Shaping a minibinder against a Janibacter hemerythrin-like protein

The starting design is a 70-residue minibinder that rests an N-terminal loop and two helices against its target, a hemerythrin-like domain-containing protein from Janibacter.

Starting design: SNSDYLDYEEQEEFFKEAIEDTEARKRRVIEEMGHGSGEARAILAEIDEILSMLYTFLAEAQAEIAAAAQ

Target: MMLALHAAFRRDLGHLARAAEGLTRRPERRAAVVRGWVAFRDELHHHHTVEDTSLWPAVRRRTSACADAEVLEAMEWEHGIVDPLVEVVDASLSAPAGAGPLDGSDLAAAVDELHQQLSHHLRHEEQDALPLALRVLTAEDWHASSATARKTKGLRTIPDFLPWLTDGRTAEESASTLALFPGPLLALNGRFFEPRYRRQDRWL

Predicted starting complex, target first:
Amino acid sequence: MMLALHAAFRRDLGHLARAAEGLTRRPERRAAVVRGWVAFRDELHHHHTVEDTSLWPAVRRRTSACADAEVLEAMEWEHGIVDPLVEVVDASLSAPAGAGPLDGSDLAAAVDELHQQLSHHLRHEEQDALPLALRVLTAEDWHASSATARKTKGLRTIPDFLPWLTDGRTAEESASTLALFPGPLLALNGRFFEPRYRRQDRWL
Amino acid sequence: SNSDYLDYEEQEEFFKEAIEDTEARKRRVIEEMGHGSGEARAILAEIDEILSMLYTFLAEAQAEIAAAAQ
Repeated sequence: MMLALHAAFRRDLGHLARAAEGLTRRPERRAAVVRGWVAFRDELHHHHTVEDTSLWPAVRRRTSACADAEVLEAMEWEHGIVDPLVEVVDASLSAPAGAGPLDGSDLAAAVDELHQQLSHHLRHEEQDALPLALRVLTAEDWHASSATARKTKGLRTIPDFLPWLTDGRTAEESASTLALFPGPLLALNGRFFEPRYRRQDRWL
Repeated sequence: SNSDYLDYEEQEEFFKEAIEDTEARKRRVIEEMGHGSGEARAILAEIDEILSMLYTFLAEAQAEIAAAAQ
């Protein structure tokens, strides 16, 4: 799940960077860009919240090594850098066109900083924090964290979450991710969720 | 079979909520579009197809829960 989420975040960072450079040329696309942004913002916020309140505390309880504690402190610190940048970009995109404090260069600069800081954080988490979690967490610990994520997200988000998660990926790239979901949900996704998702304009 | 993401009790909850939401959408379409336009009929046919699948999947999840209780 984590690697699939990170791939979706990297995909949407690419869309966001292109939108920040292109919105002044195509101001009619603002509503579509905001739709893509809102999905990314909400998924990232939820992902960081579950990590900070459930996953990293579970890892912390399983290890006493100073080097492991430093990795977890870095994760919390990096969320403290990334999350305010998300808020700055959100405030800029939520302002009415021409009424907000940002021109195209101010938005592009904020997006560039978010892109740099989030890309660094995702790499650091994948290189150091995820291997630590895989080494020390039990199957029950992983199950408890995953159950918390589903409960706080809500089951009503699945019809939007599932097609968002696999968007832009091949069937081969999605296979291990889709295998986590029940067959009935995959049937509904293929027939209803994904087609509905594709009919909605997103990004530039 | 049961998945890592949703157990059968969570699937039952999802299908119940999805049925409730889809039935509410159906009522709104009937109320807002009235009788029998070609567009309204196409939307309602799609809604009825999803409801049919949801009821089937709900019944399957409930059967698995009942079997596990015995």

All structures and outcomes here are computed predictions, with nothing measured at the bench. The binder's loop sets Tyr5 among target Met1, Arg150, Ile158 and Phe181. Its first helix lays Phe14 on a nonpolar patch and pairs acidic side chains with target Arg150 and Arg156, while its second covers the target from Pro184 to Phe192. Every swap is in the binder.

What does p.Ser3Gly/p.Phe57Tyr/p.Ala66Lys do in round 1? Ser3 grazes target Leu180 and Phe181, Phe57 rests on target Pro184, Ala187 and Leu188, and Ala66 has no lasting contact.

Predicted affinity rises sharply, and all three swaps enter the running best. Gly3 skims target Ala179 through Pro182, Tyr57 keeps Pro184 and Leu188, and Lys66 stays free. Binder Asp4 gains a backbone hydrogen bond with target Leu180, while Leu6 and Phe14 reach target Leu185 and Phe193, respectively. Glycine's flexibility may help the loop settle, but this round cannot apportion credit.

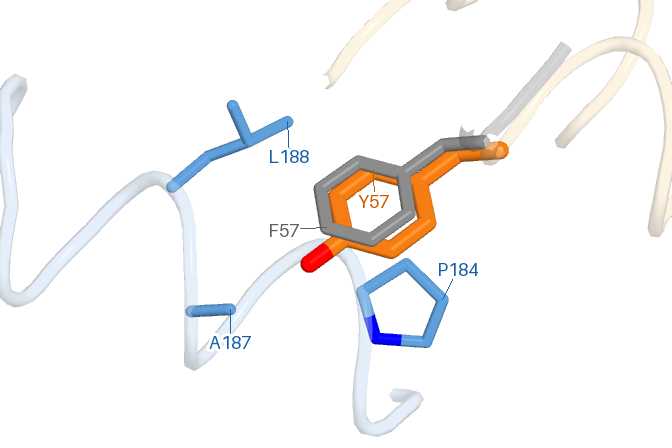
The p.Phe57Tyr swap beside target Pro184, Ala187 and Leu188, with the old side chain gray, the new one orange and target residues blue. Throughout, dashed lines are the polar contacts of just the one model drawn; the discussion ignores those that don't recur across predictions.

How does p.Glu49Tyr fare in round 2? Glu49, in the second helix, forms a salt bridge with target Arg191 and leans on Phe192.

The variant is predicted to bind far more weakly and is set aside. No reliable pose emerges, but an aromatic ring is probably a poor substitute for the charge pairing with Arg191.

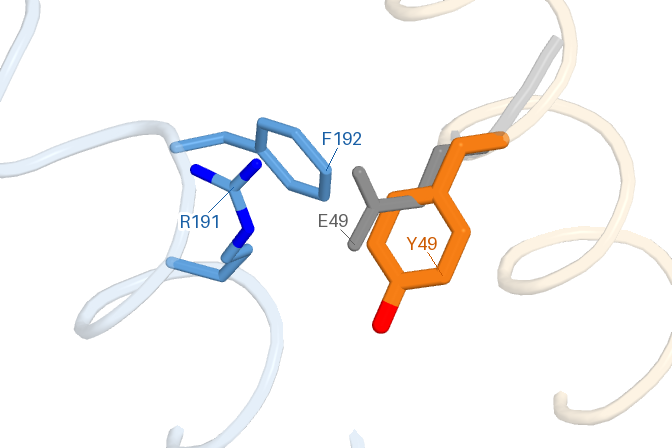
The p.Glu49Tyr variant overlaid on the earlier pose, with target Arg191 and Phe192.

What follows from p.Gly3Ser/p.Met33Asp/p.Tyr57Phe in round 3? Gly3 skims target Ala179 through Pro182, Met33 in the first helix has no regular partner, and Tyr57 lies on target Pro184 and Leu188.

Predicted affinity falls steeply. Ser3 hydrogen-bonds to the Leu180 backbone and touches Pro182, Asp33 stays free, and Phe57 adds target Ala187. Extra contacts evidently need not mean a better design, and these do not explain the loss.

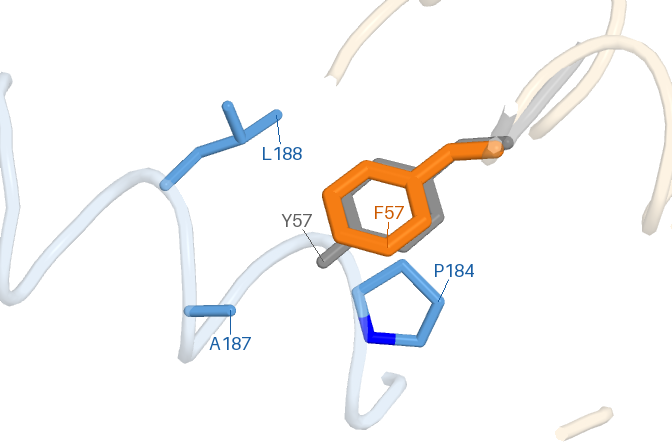
The p.Tyr57Phe swap with target Pro184, Ala187 and Leu188.

Where does p.Asp4Arg/p.Phe15Trp/p.Ile50Arg lead in round 4? Asp4 bonds backbone to backbone with target Leu180, Phe15 sits against target Pro184, Leu185 and Leu188, and Ile50 meets target Phe192.

This design is predicted to bind much more weakly, and its placement is uncertain. Tryptophan may crowd the site of Phe15, or the new arginines may be repelled by an arginine-rich target face; the effects cannot be separated.

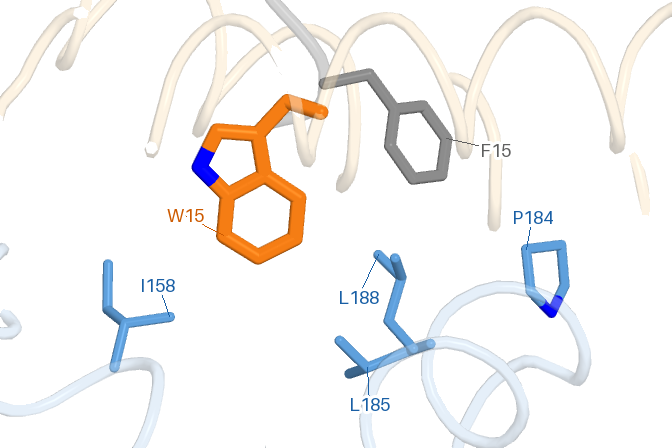
The p.Phe15Trp swap with target Ile158, Pro184, Leu185 and Leu188.

What is the effect of p.Leu6Gln in round 5? Leu6 reaches from the loop to target Ile158 and Leu185.

Predicted affinity falls a long way, leaving no dependable pose. Glutamine is close to leucine in size, so the likely cost is putting a polar amide against nonpolar side chains that cannot hydrogen-bond with it.

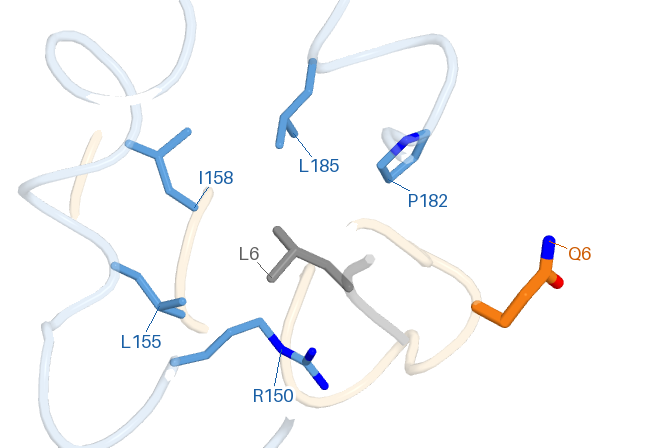
The p.Leu6Gln variant overlaid on the earlier pose, with target Arg150, Leu155, Ile158, Pro182 and Leu185.

How does round 6 turn out with p.Ser1Trp/p.Tyr5Leu/p.Asp21Trp? Binder Ser1 has no stable contact, Tyr5 nestles among target Met1, Arg150, Ile158 and Phe181, and Asp21 forms a salt bridge with target Arg156.

The result is predicted to bind far more weakly and cannot be placed with confidence. Losing the aromatic ring or the salt bridge could account for this, though no swap is isolated.

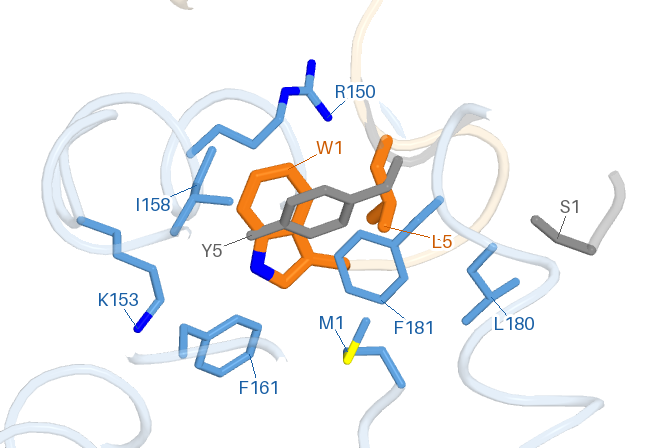
The p.Tyr5Leu and p.Ser1Trp swaps with target Met1, Arg150, Lys153, Ile158, Phe161, Leu180 and Phe181.

What comes of p.Gly3Ser/p.Asp4Pro/p.Tyr57Phe in round 7? Gly3 brushes the target around Leu180, Asp4 bonds to that residue's backbone, and Tyr57 covers target Pro184 and Leu188.

There is a large fall in predicted affinity. Ser3 bonds to the Leu180 backbone, Pro4 only grazes target Arg150 and Leu180, Phe57 adds target Ala187, and binder Glu46 leaves target Phe192. Proline lacks a backbone amide hydrogen, which may explain the bond lost at position 4, but the other swaps could contribute to the fall.

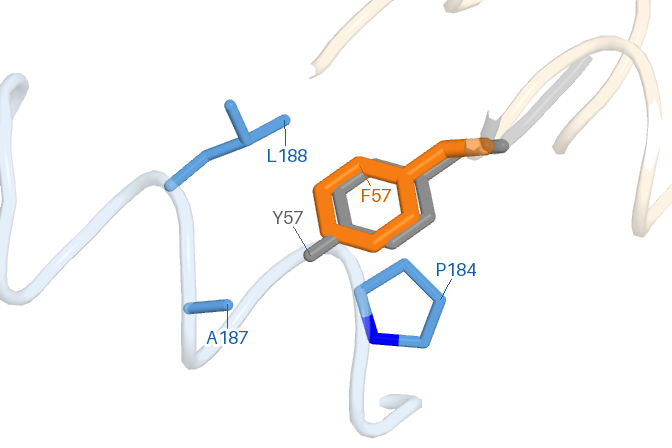
Target Pro184, Ala187 and Leu188 around the p.Tyr57Phe swap.

What does p.Tyr57Phe do alone in round 8? It removes just the hydroxyl from the ring lying on target Pro184 and Leu188.

The binder is predicted to bind much more weakly. Phe57 keeps both partners and adds target Ala187, while binder Glu46 loses target Phe192. The hydroxyl thus matters in this background, and its removal might suffice to explain rounds 3 and 7. It shows no hydrogen bond to the target, so the reason remains unclear.

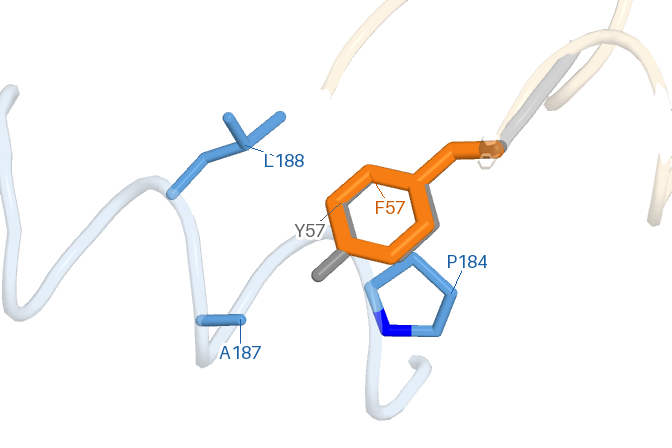
A close view of p.Tyr57Phe with target Pro184, Ala187 and Leu188.

How does the design respond to p.Glu46Ile in round 9? Glu46, in the second helix, rests against target Phe192.

Predicted affinity falls sharply. Ile46 finds no lasting contact, and binder Phe15 loses target Pro184. Although more hydrophobic, the branched isoleucine may lack glutamate's reach, and it removes a negative charge from a binder facing a basic surface.

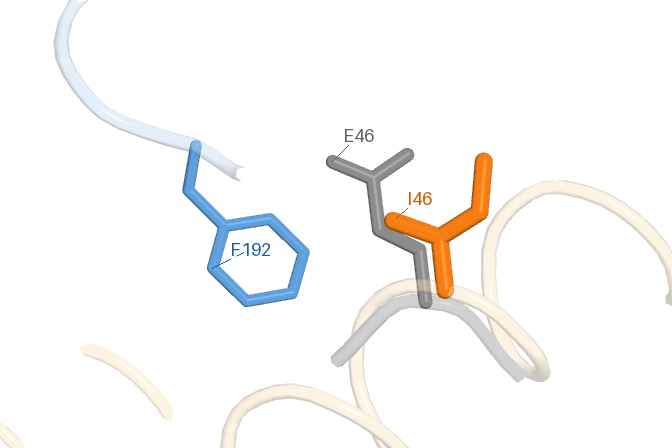
The p.Glu46Ile swap with target Phe192.

What happens with p.Tyr5Lys/p.Glu17Phe/p.Glu20Gln in round 10? Tyr5 lies among target Met1, Arg150, Ile158 and Phe181, and both glutamates, in the first helix, form salt bridges with target Arg156.

The variant is predicted to bind far more weakly, with no trustworthy pose. Lysine would bring a positive charge near Arg150, and the other swaps strip acidic partners from Arg156. Either change could be responsible.

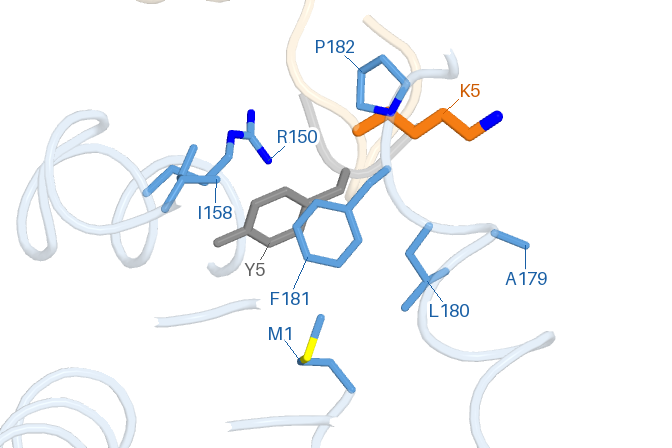
The p.Tyr5Lys swap with target Met1, Arg150, Ile158, Ala179, Leu180, Phe181 and Pro182.

What about p.Tyr5Trp in round 11? Besides touching target Met1, Arg150, Ile158 and Phe181, Tyr5 hydrogen-bonds through its backbone to Arg150 and Leu180.

Predicted affinity falls by a wide margin. Trp5 keeps the hydrogen bonds but trades Ile158 for target Lys153, and the pose shifts. Binder Leu6, Phe14 and Glu46 lose target Ile158, Phe193 and Phe192, respectively. The larger ring seems to fit only by unsettling the rest of the interface.

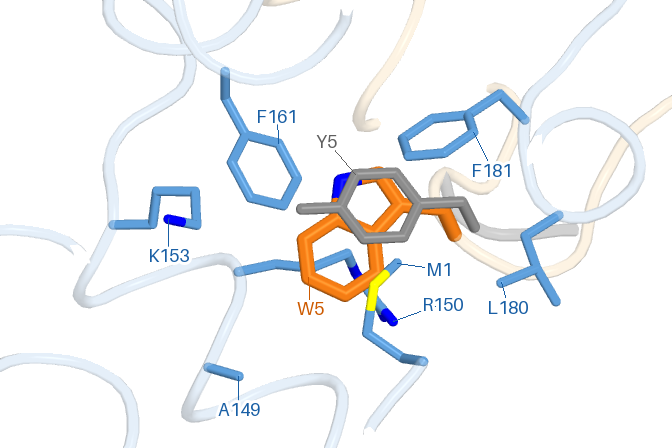
The p.Tyr5Trp swap with target Met1, Ala149, Arg150, Lys153, Phe161, Leu180 and Phe181.

How does p.Ser1Val/p.Glu20Tyr/p.Glu49Phe play out in round 12? Binder Ser1 has no regular partner, Glu20 pairs with target Arg156, and Glu49 pairs with target Arg191 while touching Phe192.

The design is predicted to bind much more weakly, and its pose is unresolved. Replacing salt-bridging acids with rings is the probable cause, in line with round 2, although the individual costs are unknown.

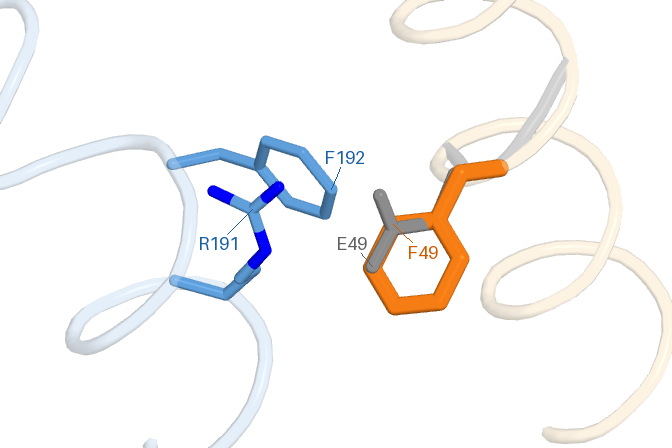
The p.Glu49Phe swap overlaid on the earlier pose, with target Arg191 and Phe192.

What does p.Gly3Ser/p.Tyr55Arg/p.Tyr57Phe bring in round 13? Gly3 skims target Ala179 through Pro182, Tyr55 in the second helix has no persistent contact, and Tyr57 meets target Pro184 and Leu188.

Predicted affinity falls heavily. Ser3 touches Pro182, Arg55 stays free, Phe57 adds target Ala187, and binder Asp4 loses its backbone bond with Leu180. Since p.Tyr57Phe alone is costly in this background, little can be concluded about the other two swaps.

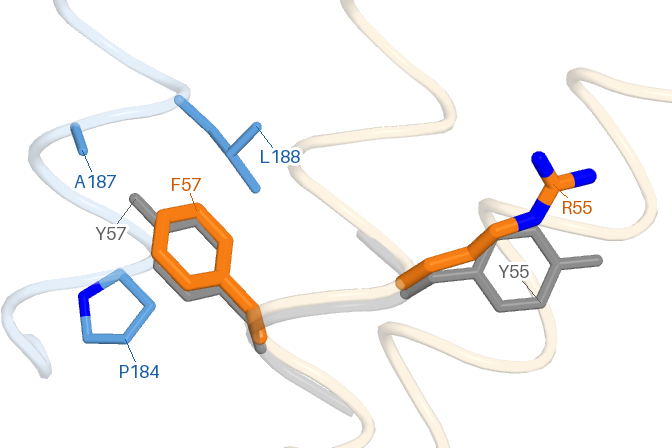
The p.Tyr57Phe and p.Tyr55Arg swaps with target Pro184, Ala187 and Leu188.

Where does p.Gly3Ile take the design in round 14? Gly3 has only glancing contact with target Ala179 through Pro182.

It is predicted to bind far more weakly. Ile3 holds no lasting contact, binder Asp4 loses its bond with Leu180, and Glu46 leaves target Phe192, although Leu6 gains target Arg150. A bulky, branched residue probably hinders the loop shape that lets the two backbones pair.

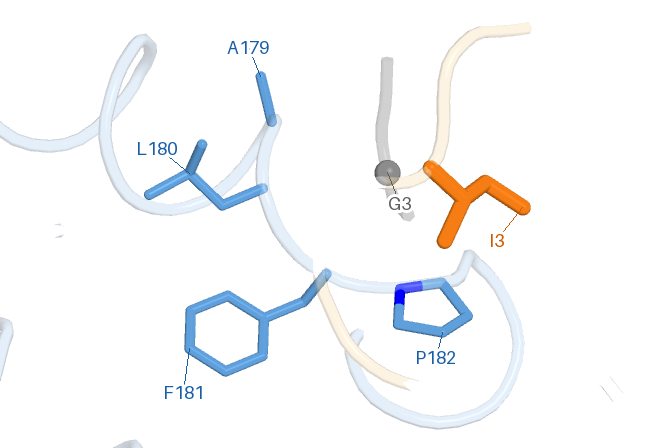
The p.Gly3Ile swap with target Ala179, Leu180, Phe181 and Pro182.

What results from p.Ala18Met in round 15? Ala18 sits in the first helix without consistently touching the target.

The variant is predicted to bind more tightly and becomes the running best. Met18 reaches target Pro159 and Phe193, binder Tyr57 gains target Ala187, and Glu46 loses target Phe192, so that contact is dispensable here. The long, flexible side chain likely fills nonpolar space beyond alanine's reach, extending the patch that binder Phe14 covers.

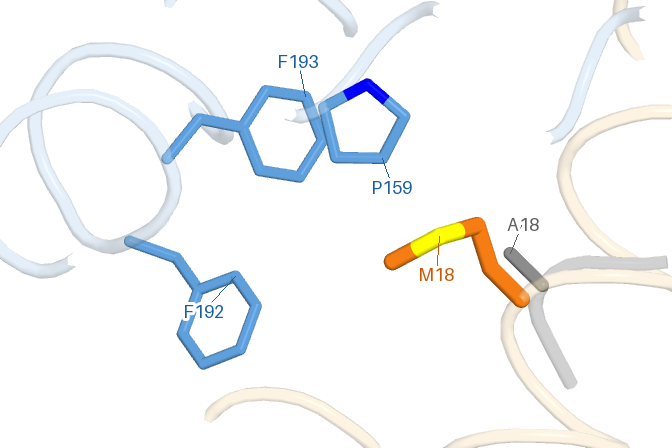
The p.Ala18Met swap with target Pro159, Phe192 and Phe193.

How does p.Tyr57Phe fare in round 16, with Met18 in place? Tyr57 now lies on target Pro184, Ala187 and Leu188.

Predicted affinity is essentially unchanged, and the running best keeps Tyr57. Phe57 touches the same residues. The contrast with round 8 suggests that Met18 steadies the interface enough to make the hydroxyl unnecessary, so a swap's effect can depend on its background.

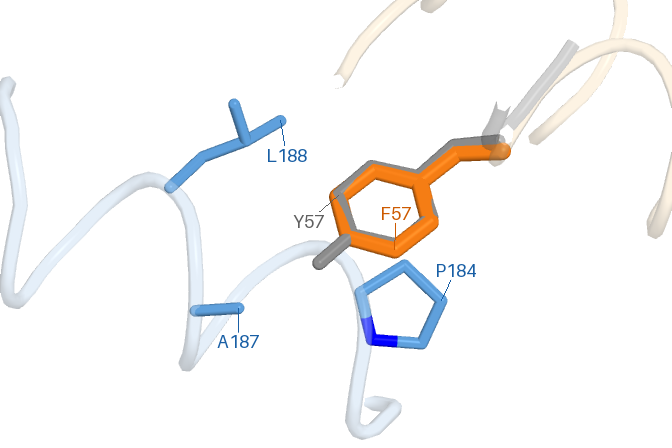
The p.Tyr57Phe swap alongside target Pro184, Ala187 and Leu188.

The best design overall carries p.Ser3Gly/p.Ala18Met/p.Phe57Tyr/p.Ala66Lys. It is predicted to bind far more tightly than the start, with a confidently modelled interface.

Final design: SNGDYLDYEEQEEFFKEMIEDTEARKRRVIEEMGHGSGEARAILAEIDEILSMLYTYLAEAQAEIKAAAQ

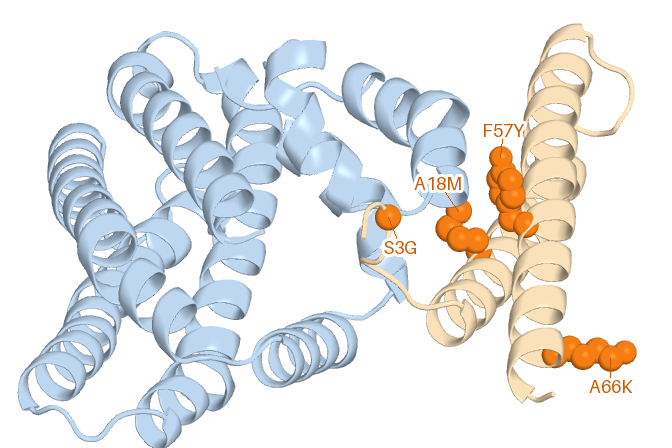
The whole final complex, with the target pale blue, the binder pale orange and side chains that differ from the start as orange spheres.

Against this target, the predictions favor a binder loop that pairs its backbone with target Leu180 through positions 4 and 5. That loop does best with glycine at 3, tyrosine at 5, and nonpolar leucine at 6 against target Ile158 and Leu185. Branched bulk at 3, a larger ring at 5 and a polar side chain at 6 are each disfavored.

On the helices, they favor a hydrophobic core. Binder Phe14 and Phe15 cover the patch around target Leu185, a long nonpolar side chain at 18 reaches target Pro159 and Phe193, and binder Ile50, Met53 and Leu54 line the stretch from target Ala187 to Phe192. Position 57 holds a ring against target Pro184 and Leu188, with tyrosine the safer choice and phenylalanine comparable once Met18 is present.

Around that core, they favor acids facing the target's arginines: Glu10 for Arg150, Glu49 for Arg191, and Glu17, Glu20 and Asp21 for Arg156. Of these, only Glu49 is tested alone. Glutamate is also preferred to isoleucine at 46. The predictions argue against trading these acids for aromatic or aliphatic bulk, and for adding nonpolar reach where it displaces no charge pair.